Tuning an antibody Fv against a DUF503 protein

A surface rich in charged and polar groups is awkward to bind, because every group taken out of water needs a new partner to repay the cost. That was the problem at this site on the DUF503 domain-containing protein from Proteiniclasticum sediminis, where helices and loops presented lysines, carboxylates and hydroxyls among a scattering of aliphatic and aromatic side chains.

The target sequence was: MIYAGVARIGLRAAYVRSLKEKRSIVLSLKTKVQHQFKVAVAEVEDLNQHQSIVVAVAAVSNERQRVEETLHHILDYIQDNFDVEIVREEINIEQF

The starting Fv was: VH: QVQLVQSGAEVKKPGASVKVSCKASGYTFTYNSMHWVRQAPGQGLEWIGKIIIKNDKTHFNQKFEDRATLTVDRSTSTVYMELSSLRSEDTAVYYCAKDLFDYMEYWGQGTTVTVSS VL: DIQMTQSPSSLSASVGDRVTITCRTSGNVYGLLAWYQQKPGKAPKLLIYNADDLEDAVPSRFSGSGSGTDYTLTISSLQPEDFATYYCQHGDYSPVTFGGGTKVEIK

Here is the predicted structure of the unmutated complex.
């Protein structure tokens, strides 16, 4: 059984003043999440919005519960390590 | 304008503790983490740790994890760093610095802590 | 932990010289690298973040470059106020670490 999960994570960083600063934050967030969890990460929405960041993360496992745990650990990691507010989280796990 | 104002110089004996304050102004205090960095005389910079102001989560350099405590008073926009069981090698200037995703964008003026027997 | 090796540890230069300082990391930091300037008795000042982005109000004679494990700070034409110690710093892994510093002195 193959289970794949995607989380769409909306973040607000109200202190960001420019798209240049946003790109720096997005680079840091993507790099650290990819390293910590060995998952795919991409910025997917609000690319022209400097205080709003929307990233997608993807995880795969042979167990649905492991995908779910990984995605929730990523949400906890972001909340515990970054100066951002999580304003949306949309998790979808599918069997393939 | 961002400003970080630290408490004054401290002289301590070995085995004592020190608590350094860092008062922030010029930005929304809860938006950004605060780092602490020290510099021994004639030496380079050494990261102590950071505190995430919104939720009190802390991250430490392993070297200091057993002796350092970071706390926050949101009503006064002030972060505190406490270092216990002081030794002569803890003699240094201690800085607070406002985080920008683990870069240290704005720094306090520094607090000299001298540990002498 | 990522170790940061700066070179040279010190250098002497004249006003107008092109100065290059390097920072080598023990593992890939993916461009998550900063440069700081520190003058005696003063706190460090952020110059460059994410390897090549200038902080606000930093003169354009400062530039950063590099990727992977090799990063460079360049001062294109050294000015009297640039005599200082320079530190690199990575921000990817805990703990945050600094390079050992490069002291730039007047010749």
């Amino acid at each position: 059984m193959i289970y794949a999960g995607v989380a769409r994570i909306g973040l607000r960083a109200a202190y960001v003043r420019s798209l240049k600063e946003k790109r720096s934050i997005v680079l840091s967030l993507k790099t650290k999440v990819q390293h910590q969890f060995k998952v795919a990460v991409a910025e997917v929405e609000d690319l022209n919005q400097h205080q709003s960041i929307v990233v997608a993360v993807a995880a795969v496992s042979n167990e649905r519960q492991r995908v779910e745990e990984t995605l929730h650990h990523i949400l906890d990691y972001i909340q515990d390590n970054f100066d951002v507010e999580i304003v949306r989280e949309e998790i979808n796990i599918e069997q393939f | 304008q961002v400003q970080l104002v630290q408490s004054g110089a401290e002289v301590k004996k070995p085995g004592a503790s020190v608590k350094v304050s860092c008062k922030a102004s010029g930005y929304t205090f809860t938006y950004n983490s605060m780092h602490w960095v020290r510099q021994a005389p004639g030496q380079g910079l050494e990261w102590i740790g950071k505190i995430i102001i919104k939720n009190d989560k802390t991250h430490f350099n392993q070297k200091f994890e057993d002796r350092a405590t970071l706390t926050v008073d949101r009503s006064t926009s002030t972060v505190y760093m406490e270092l216990s069981s002081l030794r002569s090698e803890d003699t240094a200037v201690y800085y607070c610095a406002k985080d920008l995703f683990d870069y240290m964008e704005y720094w306090g003026q520094g607090t000299t802590v001298t540990v002498s027997s | 932990d990522i170790q940061m090796t700066q070179s040279p540890s010190s250098l002497s230069a004249s006003v107008g010289d092109r100065v290059t300082i390097t920072c080598r990391t023990s593992g890939n930091v993916y461009g998550l690298l900063a440069w700081y300037q520190q003058k005696p008795g003063k706190a460090p000042k952020l110059l460059i973040y994410n390897a090549d982005d200038l902080e606000d109000a930093v003169p354009s004679r400062f530039s950063g470059s590099g990727s992977g494990t090799d990063y460079t700070l360049t001062i294109s034409s050294l000015q009297p106020e640039d005599f200082a110690t320079y530190y690199c710093q990575h921000g990817d892994y805990s703990p945050v670490t600094f390079g050992g510093g490069t002291k730039v002195e007047i010749k």

All structures and binding effects described here came from computation, not from measurement. Binder residues carry H: or L: for the heavy or light chain, target residues have no prefix, and numbering runs sequentially along each chain. Each step applied one or more swaps to the best design so far, the incumbent, and was judged against it.

Step 1 was L:Gly91Asn in CDR-L3, where the glycine backbone made a hydrogen bond to Lys32. With this swap in place, the Fv was predicted to bind better, and it became the incumbent. The asparagine kept the same backbone bond, while nearby L:Tyr93 lost its hydrogen bond to His35. The contacts did not explain the gain, though replacing a flexible glycine may have steadied the loop.

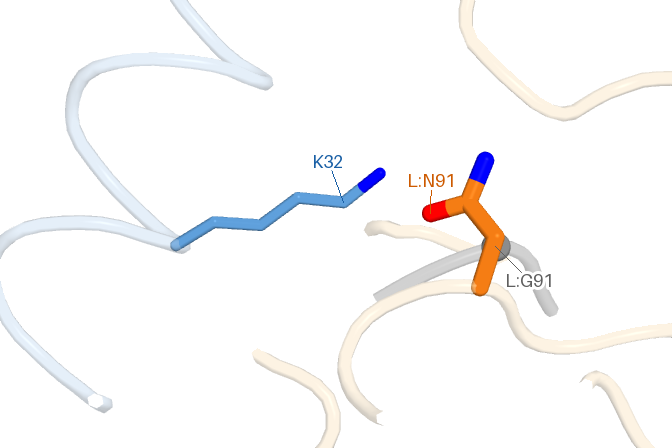
L:Gly91Asn is shown with Lys32, with the old side chain in gray, the new one in orange and the target in blue. In every panel, a dashed line is a polar contact in that particular model; only those that persist from model to model count as bonds in the text.

Step 2 was H:Lys54Arg in CDR-H2, at a lysine that only grazed Val84 and Glu85 in the incumbent. Under this variant, the modelled interaction was essentially unaffected, so the lysine stayed. The arginine hydrogen-bonded to the backbone of Gln79, Phe82 and Val84, and L:Tyr93 recovered its bond to His35. Perhaps these bonds merely repaid the cost of desolvating and ordering a long side chain.

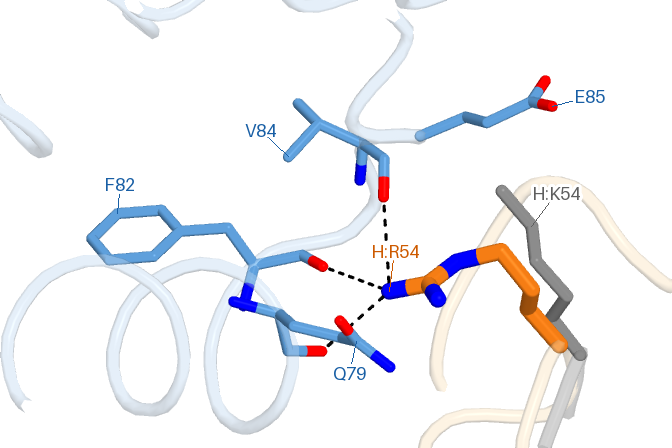
H:Lys54Arg is shown with Gln79, Phe82, Val84 and Glu85.

Step 3, H:His59Met, replaced a CDR-H2 histidine that hydrogen-bonded to the backbone of Asp80. The swap was predicted to impair binding severely and was dropped. Methionine lay against Asn81 but did not reproduce the bond, which suggested that this spot needed a polar partner more than it needed nonpolar contact.

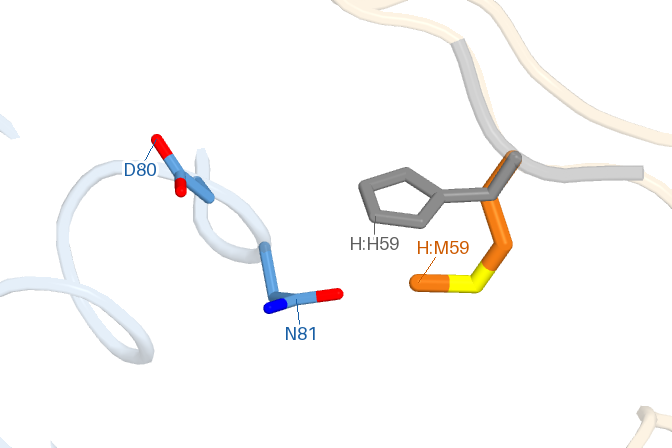
H:His59Met is shown with Asp80 and Asn81.

Step 4 was L:Leu54Ile in CDR-L2, where the leucine bonded to Lys20 through its main chain. The Fv carrying it roughly matched the incumbent in computed binding, and the leucine was retained. Isoleucine made the same hydrogen bond, as one might expect of a contact that did not involve the binder's side chain.

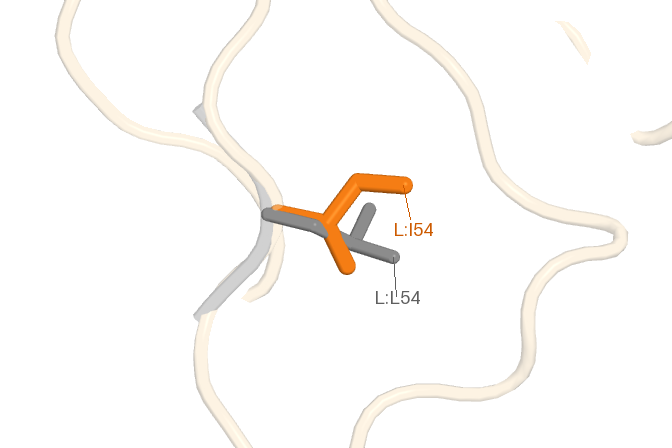
L:Leu54Ile is shown with no target residue near enough to be drawn.

Step 5 was H:Ile52Leu, at a CDR-H2 isoleucine resting against Asn81. Predicted affinity improved, and the swap joined L:Gly91Asn in the incumbent. Leucine contacted Asp80 as well as Asn81, and H:Lys54 gained a hydrogen bond to the backbone of Gln79. Since the two side chains are isomers, shape was the likely cause: moving the branch one carbon outward may have let the loop settle more closely on this end of the helix.

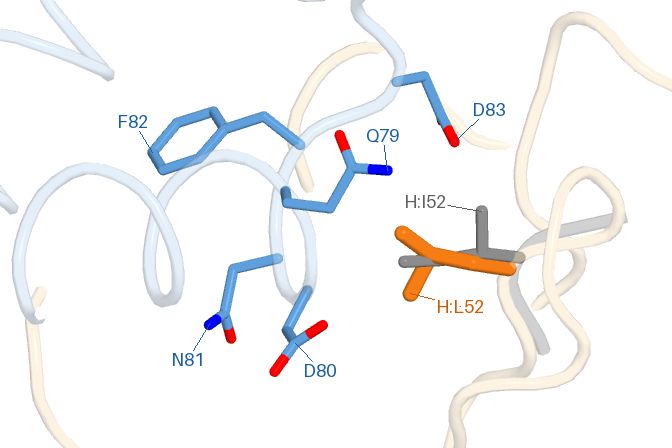
H:Ile52Leu is shown with the target stretch from Gln79 to Asp83.

Step 6, L:Tyr93Gly, removed a CDR-L3 ring that lay against His35 and Gln36. With glycine in place, the Fv was expected to bind about as well as before, and the incumbent stood. Only a glancing contact with Lys32 remained at that position. The ring apparently contributed little net benefit despite its size.

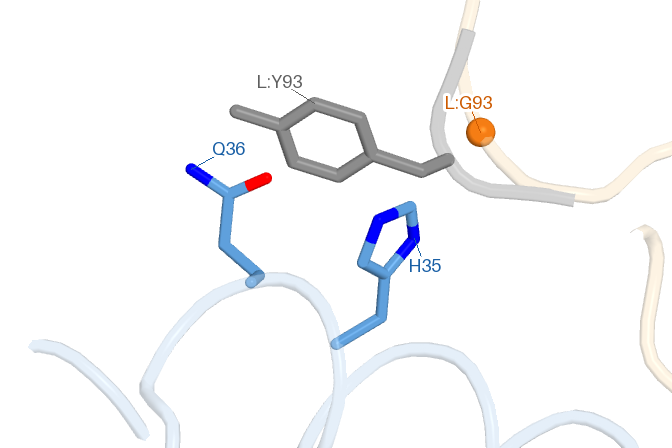
L:Tyr93Gly is shown with His35 and Gln36.

Step 7 combined H:Asp102Ala in CDR-H3 with L:Asn50Arg and L:Asp53Phe in CDR-L2. H:Asp102 formed a salt bridge with Lys32. Both light-chain residues hydrogen-bonded to Ser24, with L:Asn50 also touching Leu27 and L:Asp53 touching Lys20. Under this variant, the interaction was predicted to be strongly disfavoured, and none of the swaps was kept. The Fv could not be placed reliably on the target, so there were no new contacts to interpret. Removing two carboxylates and adding an arginine opposite a lysine-rich helix plausibly spoiled the charge match, but no single swap could be blamed.

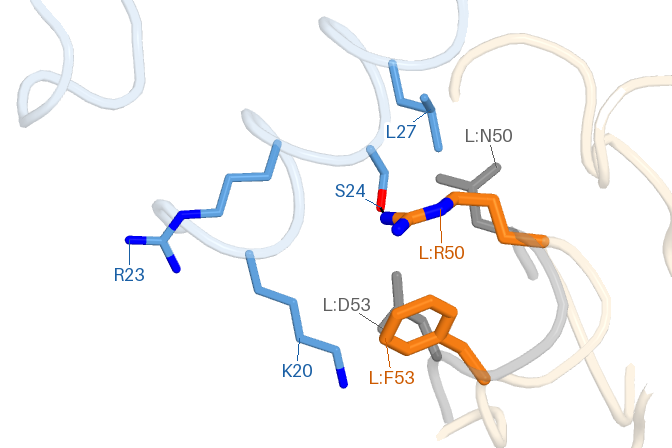
L:Asn50Arg and L:Asp53Phe are shown with Lys20, Arg23, Ser24 and Leu27.

Step 8 brought together H:Asp99Glu and H:Phe101His in CDR-H3 and, again, L:Tyr93Gly. The aspartate sat near the similarly charged Asp83, the phenylalanine rested on Tyr15 and Ile25, and the tyrosine lay against His35 and Gln36. The Fv carrying all three outperformed the incumbent in predicted binding and replaced it.

H:His101 now contacted Glu21, Ser24 and Ile25 and hydrogen-bonded to Ser24. H:Glu99 remained close to Asp83, while L:Gly93 just brushed Lys32 and Tyr77. Around them, H:Leu100 took up contact with Tyr15 and H:Asp102 gained a hydrogen bond to Ser28, although the bonds from H:Lys50 to the Asn81 backbone and from L:Asp92 to His35 disappeared. A ring able both to pack and to hydrogen-bond may have suited this partly polar helix face. Still, only the glycine had been tried alone, to no clear effect, so the credit belonged to the combination.

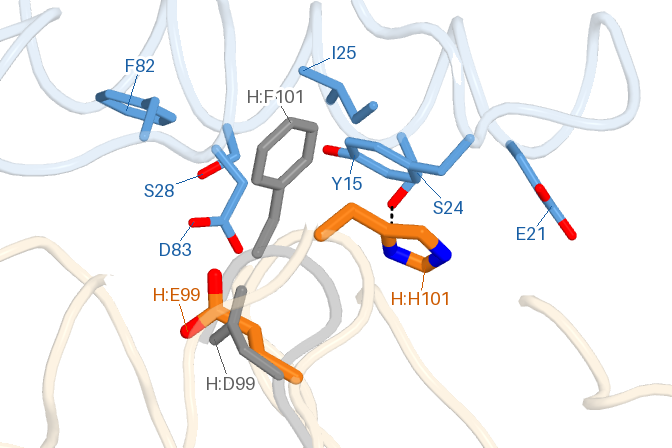
H:Phe101His and H:Asp99Glu are shown with Tyr15, Glu21, Ser24, Ile25, Ser28, Phe82 and Asp83.

Step 9 combined H:Ser33Thr in CDR-H1, H:Leu52Phe in CDR-H2 and L:Tyr30Pro in CDR-L1. The serine held Asp83 through both backbone and hydroxyl, the leucine covered Asp80 and Asn81, and the tyrosine leaned on Thr31 and His35. Computed binding was badly impaired, and the set was discarded.

Threonine preserved the bonds to Asp83, but phenylalanine shifted onto Asn81 and Phe82, and proline scarcely reached Thr31. H:Asn55 and H:His59 lost their bonds to the backbone of Gln79 and Asp80, respectively, and H:His101 traded its bond to Ser24 for one to the Glu21 backbone. The bulky ring may have displaced CDR-H2, or the lost tyrosine contact may have been costly, but this step could not separate the swaps.

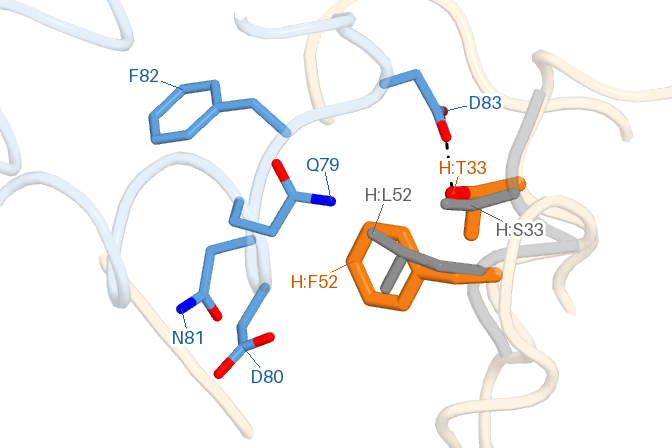
H:Leu52Phe and H:Ser33Thr are shown with Gln79 through Asp83.

Step 10 was L:Asp92Gln, at a CDR-L3 aspartate in marginal contact with Lys32. Predicted affinity was essentially unaltered, and the aspartate stayed. Glutamine skimmed Thr31, Lys32 and His35, and H:Lys50 regained its bond to the Asn81 backbone. Neither side chain engaged the target closely, which probably explained why the charge mattered so little.

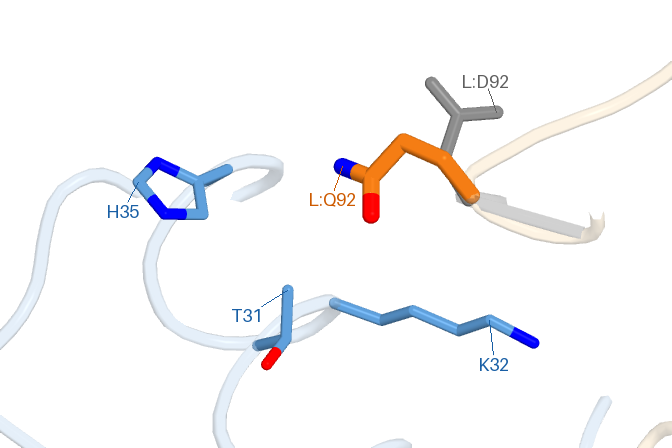
L:Asp92Gln is shown with Thr31, Lys32 and His35.

Step 11 was H:Leu100Ser, at the CDR-H3 leucine lying against Tyr15. With serine in place, the Fv was modelled as binding about equally well, leaving the incumbent unchanged. Serine made no consistent contact, but H:Asn32 now touched Tyr15 and H:Asp102 packed against Ser28. H:His101 left Ile25 and bonded to Ser24 through its backbone instead of its ring, and H:Lys57 lost its salt bridge to Asp80. These gains and losses may have roughly cancelled.

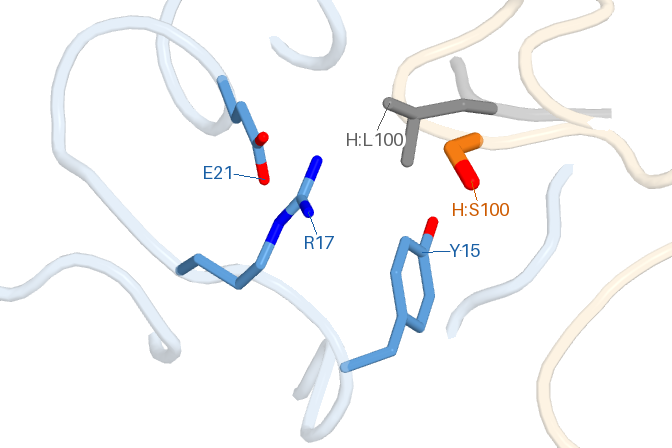
H:Leu100Ser is shown with Tyr15, Arg17 and Glu21.

Step 12, H:Leu52Gly, removed the side chain covering Asp80 and Asn81. Under this variant, the computed interaction was heavily disfavoured, and leucine was kept. Glycine had no lasting contact with the target, and H:Lys54 lost its bond to the Gln79 backbone. The leucine seemed both to fill space and to help position its neighbour in the loop.

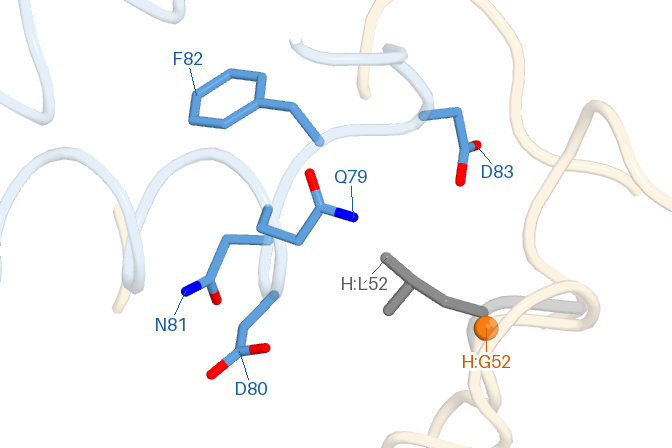
H:Leu52Gly is shown with Gln79 through Asp83.

Step 13 was H:Tyr31Gln in CDR-H1, where the ring contacted Ala14 and Tyr15. The swap made no real difference to predicted binding and was not adopted. Glutamine still reached Tyr15, suggesting that neither the aromatic ring nor the Ala14 contact was essential.

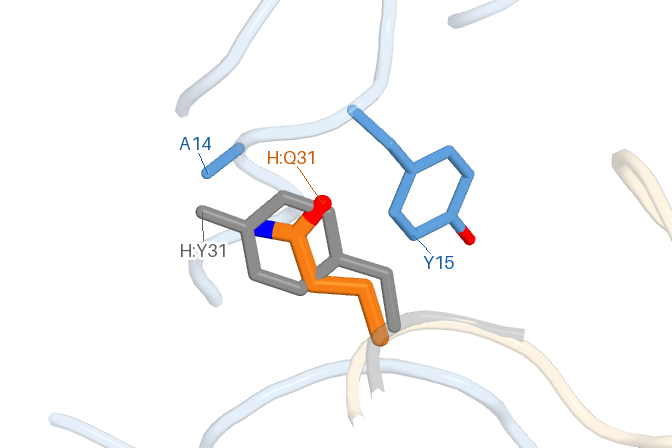
H:Tyr31Gln is shown with Ala14 and Tyr15.

Step 14, H:Leu52Asn, put a polar side chain of similar shape where leucine met Asp80 and Asn81. The Fv carrying it fell far short of the incumbent in modelled binding and was set aside. Asparagine only grazed Gln79, Phe82 and Asp83, and H:Lys54 lost its bonds to the backbone of Gln79, Phe82 and Val84. Similar branching was apparently not enough, and the loop probably needed nonpolar bulk here to stay seated.

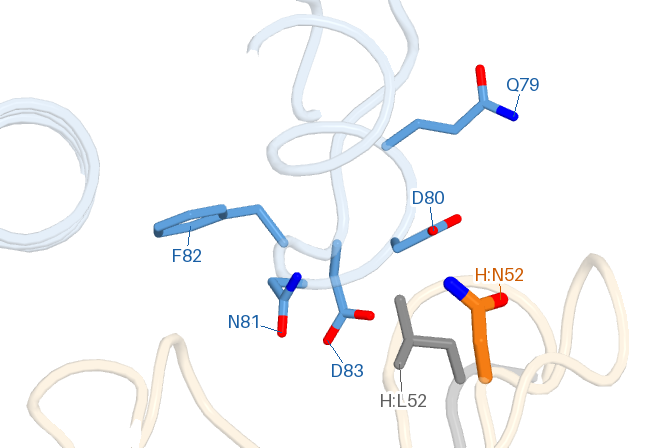
H:Leu52Asn is shown with Gln79 through Asp83.

Step 15 was H:Leu100Met, again at the leucine touching Tyr15. Computed affinity was about the same, so the incumbent remained. Methionine kept the Tyr15 contact and extended to Glu21. Taken with the serine result, this suggested a position tolerant of quite different side chains.

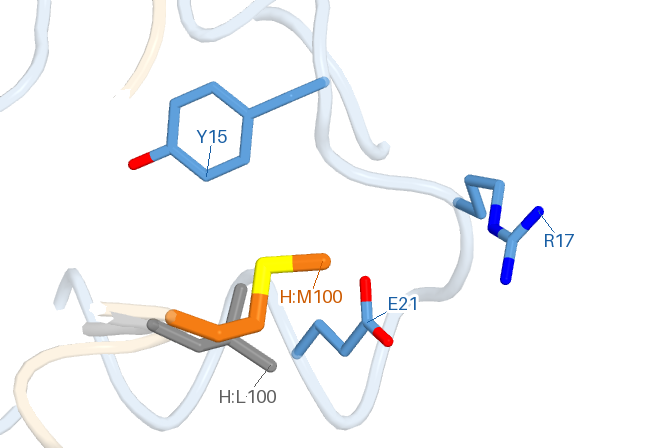
H:Leu100Met is shown with Tyr15, Arg17 and Glu21.

The best design overall was the one from step 8, carrying H:Ile52Leu, H:Asp99Glu, H:Phe101His, L:Gly91Asn and L:Tyr93Gly. It was predicted to bind far better than the starting Fv, and its interface was modelled with confidence.

Its sequence was: VH: QVQLVQSGAEVKKPGASVKVSCKASGYTFTYNSMHWVRQAPGQGLEWIGKILIKNDKTHFNQKFEDRATLTVDRSTSTVYMELSSLRSEDTAVYYCAKELHDYMEYWGQGTTVTVSS VL: DIQMTQSPSSLSASVGDRVTITCRTSGNVYGLLAWYQQKPGKAPKLLIYNADDLEDAVPSRFSGSGSGTDYTLTISSLQPEDFATYYCQHNDGSPVTFGGGTKVEIK

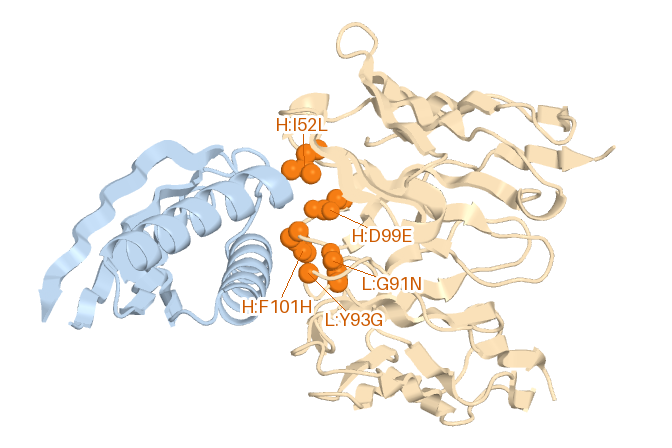
The whole final complex is shown with the target in pale blue, the binder in pale orange and the side chains that differ from the start as orange spheres.

Along Gln79 to Val84, the predictions favoured a medium-sized aliphatic residue surrounded by hydrogen-bonding partners. H:Leu52 did best there, with H:Lys54, H:Asn55 and H:His59 reaching the target's backbone and H:Ser33 holding Asp83. Along the helix from Lys20 to His35, they favoured L:Asn91 over glycine and a largely polar, acidic face, with H:Asp102 at Lys32, L:Asp53 at Lys20, L:Asn50 and H:His101 at Ser24, and the ring of L:Tyr30 on Thr31 and His35, although those five positions were tested only in combinations. H:Tyr31, H:Lys54, H:Leu100, L:Leu54, L:Asp92 and the original L:Tyr93 tolerated the replacements tried. The predictions argued against glycine or asparagine in place of H:Leu52 and against losing the polar ring of H:His59. More tentatively, they also argued against enlarging H:Leu52, replacing L:Tyr30 with proline, or making the binder more positive opposite the target's lysines.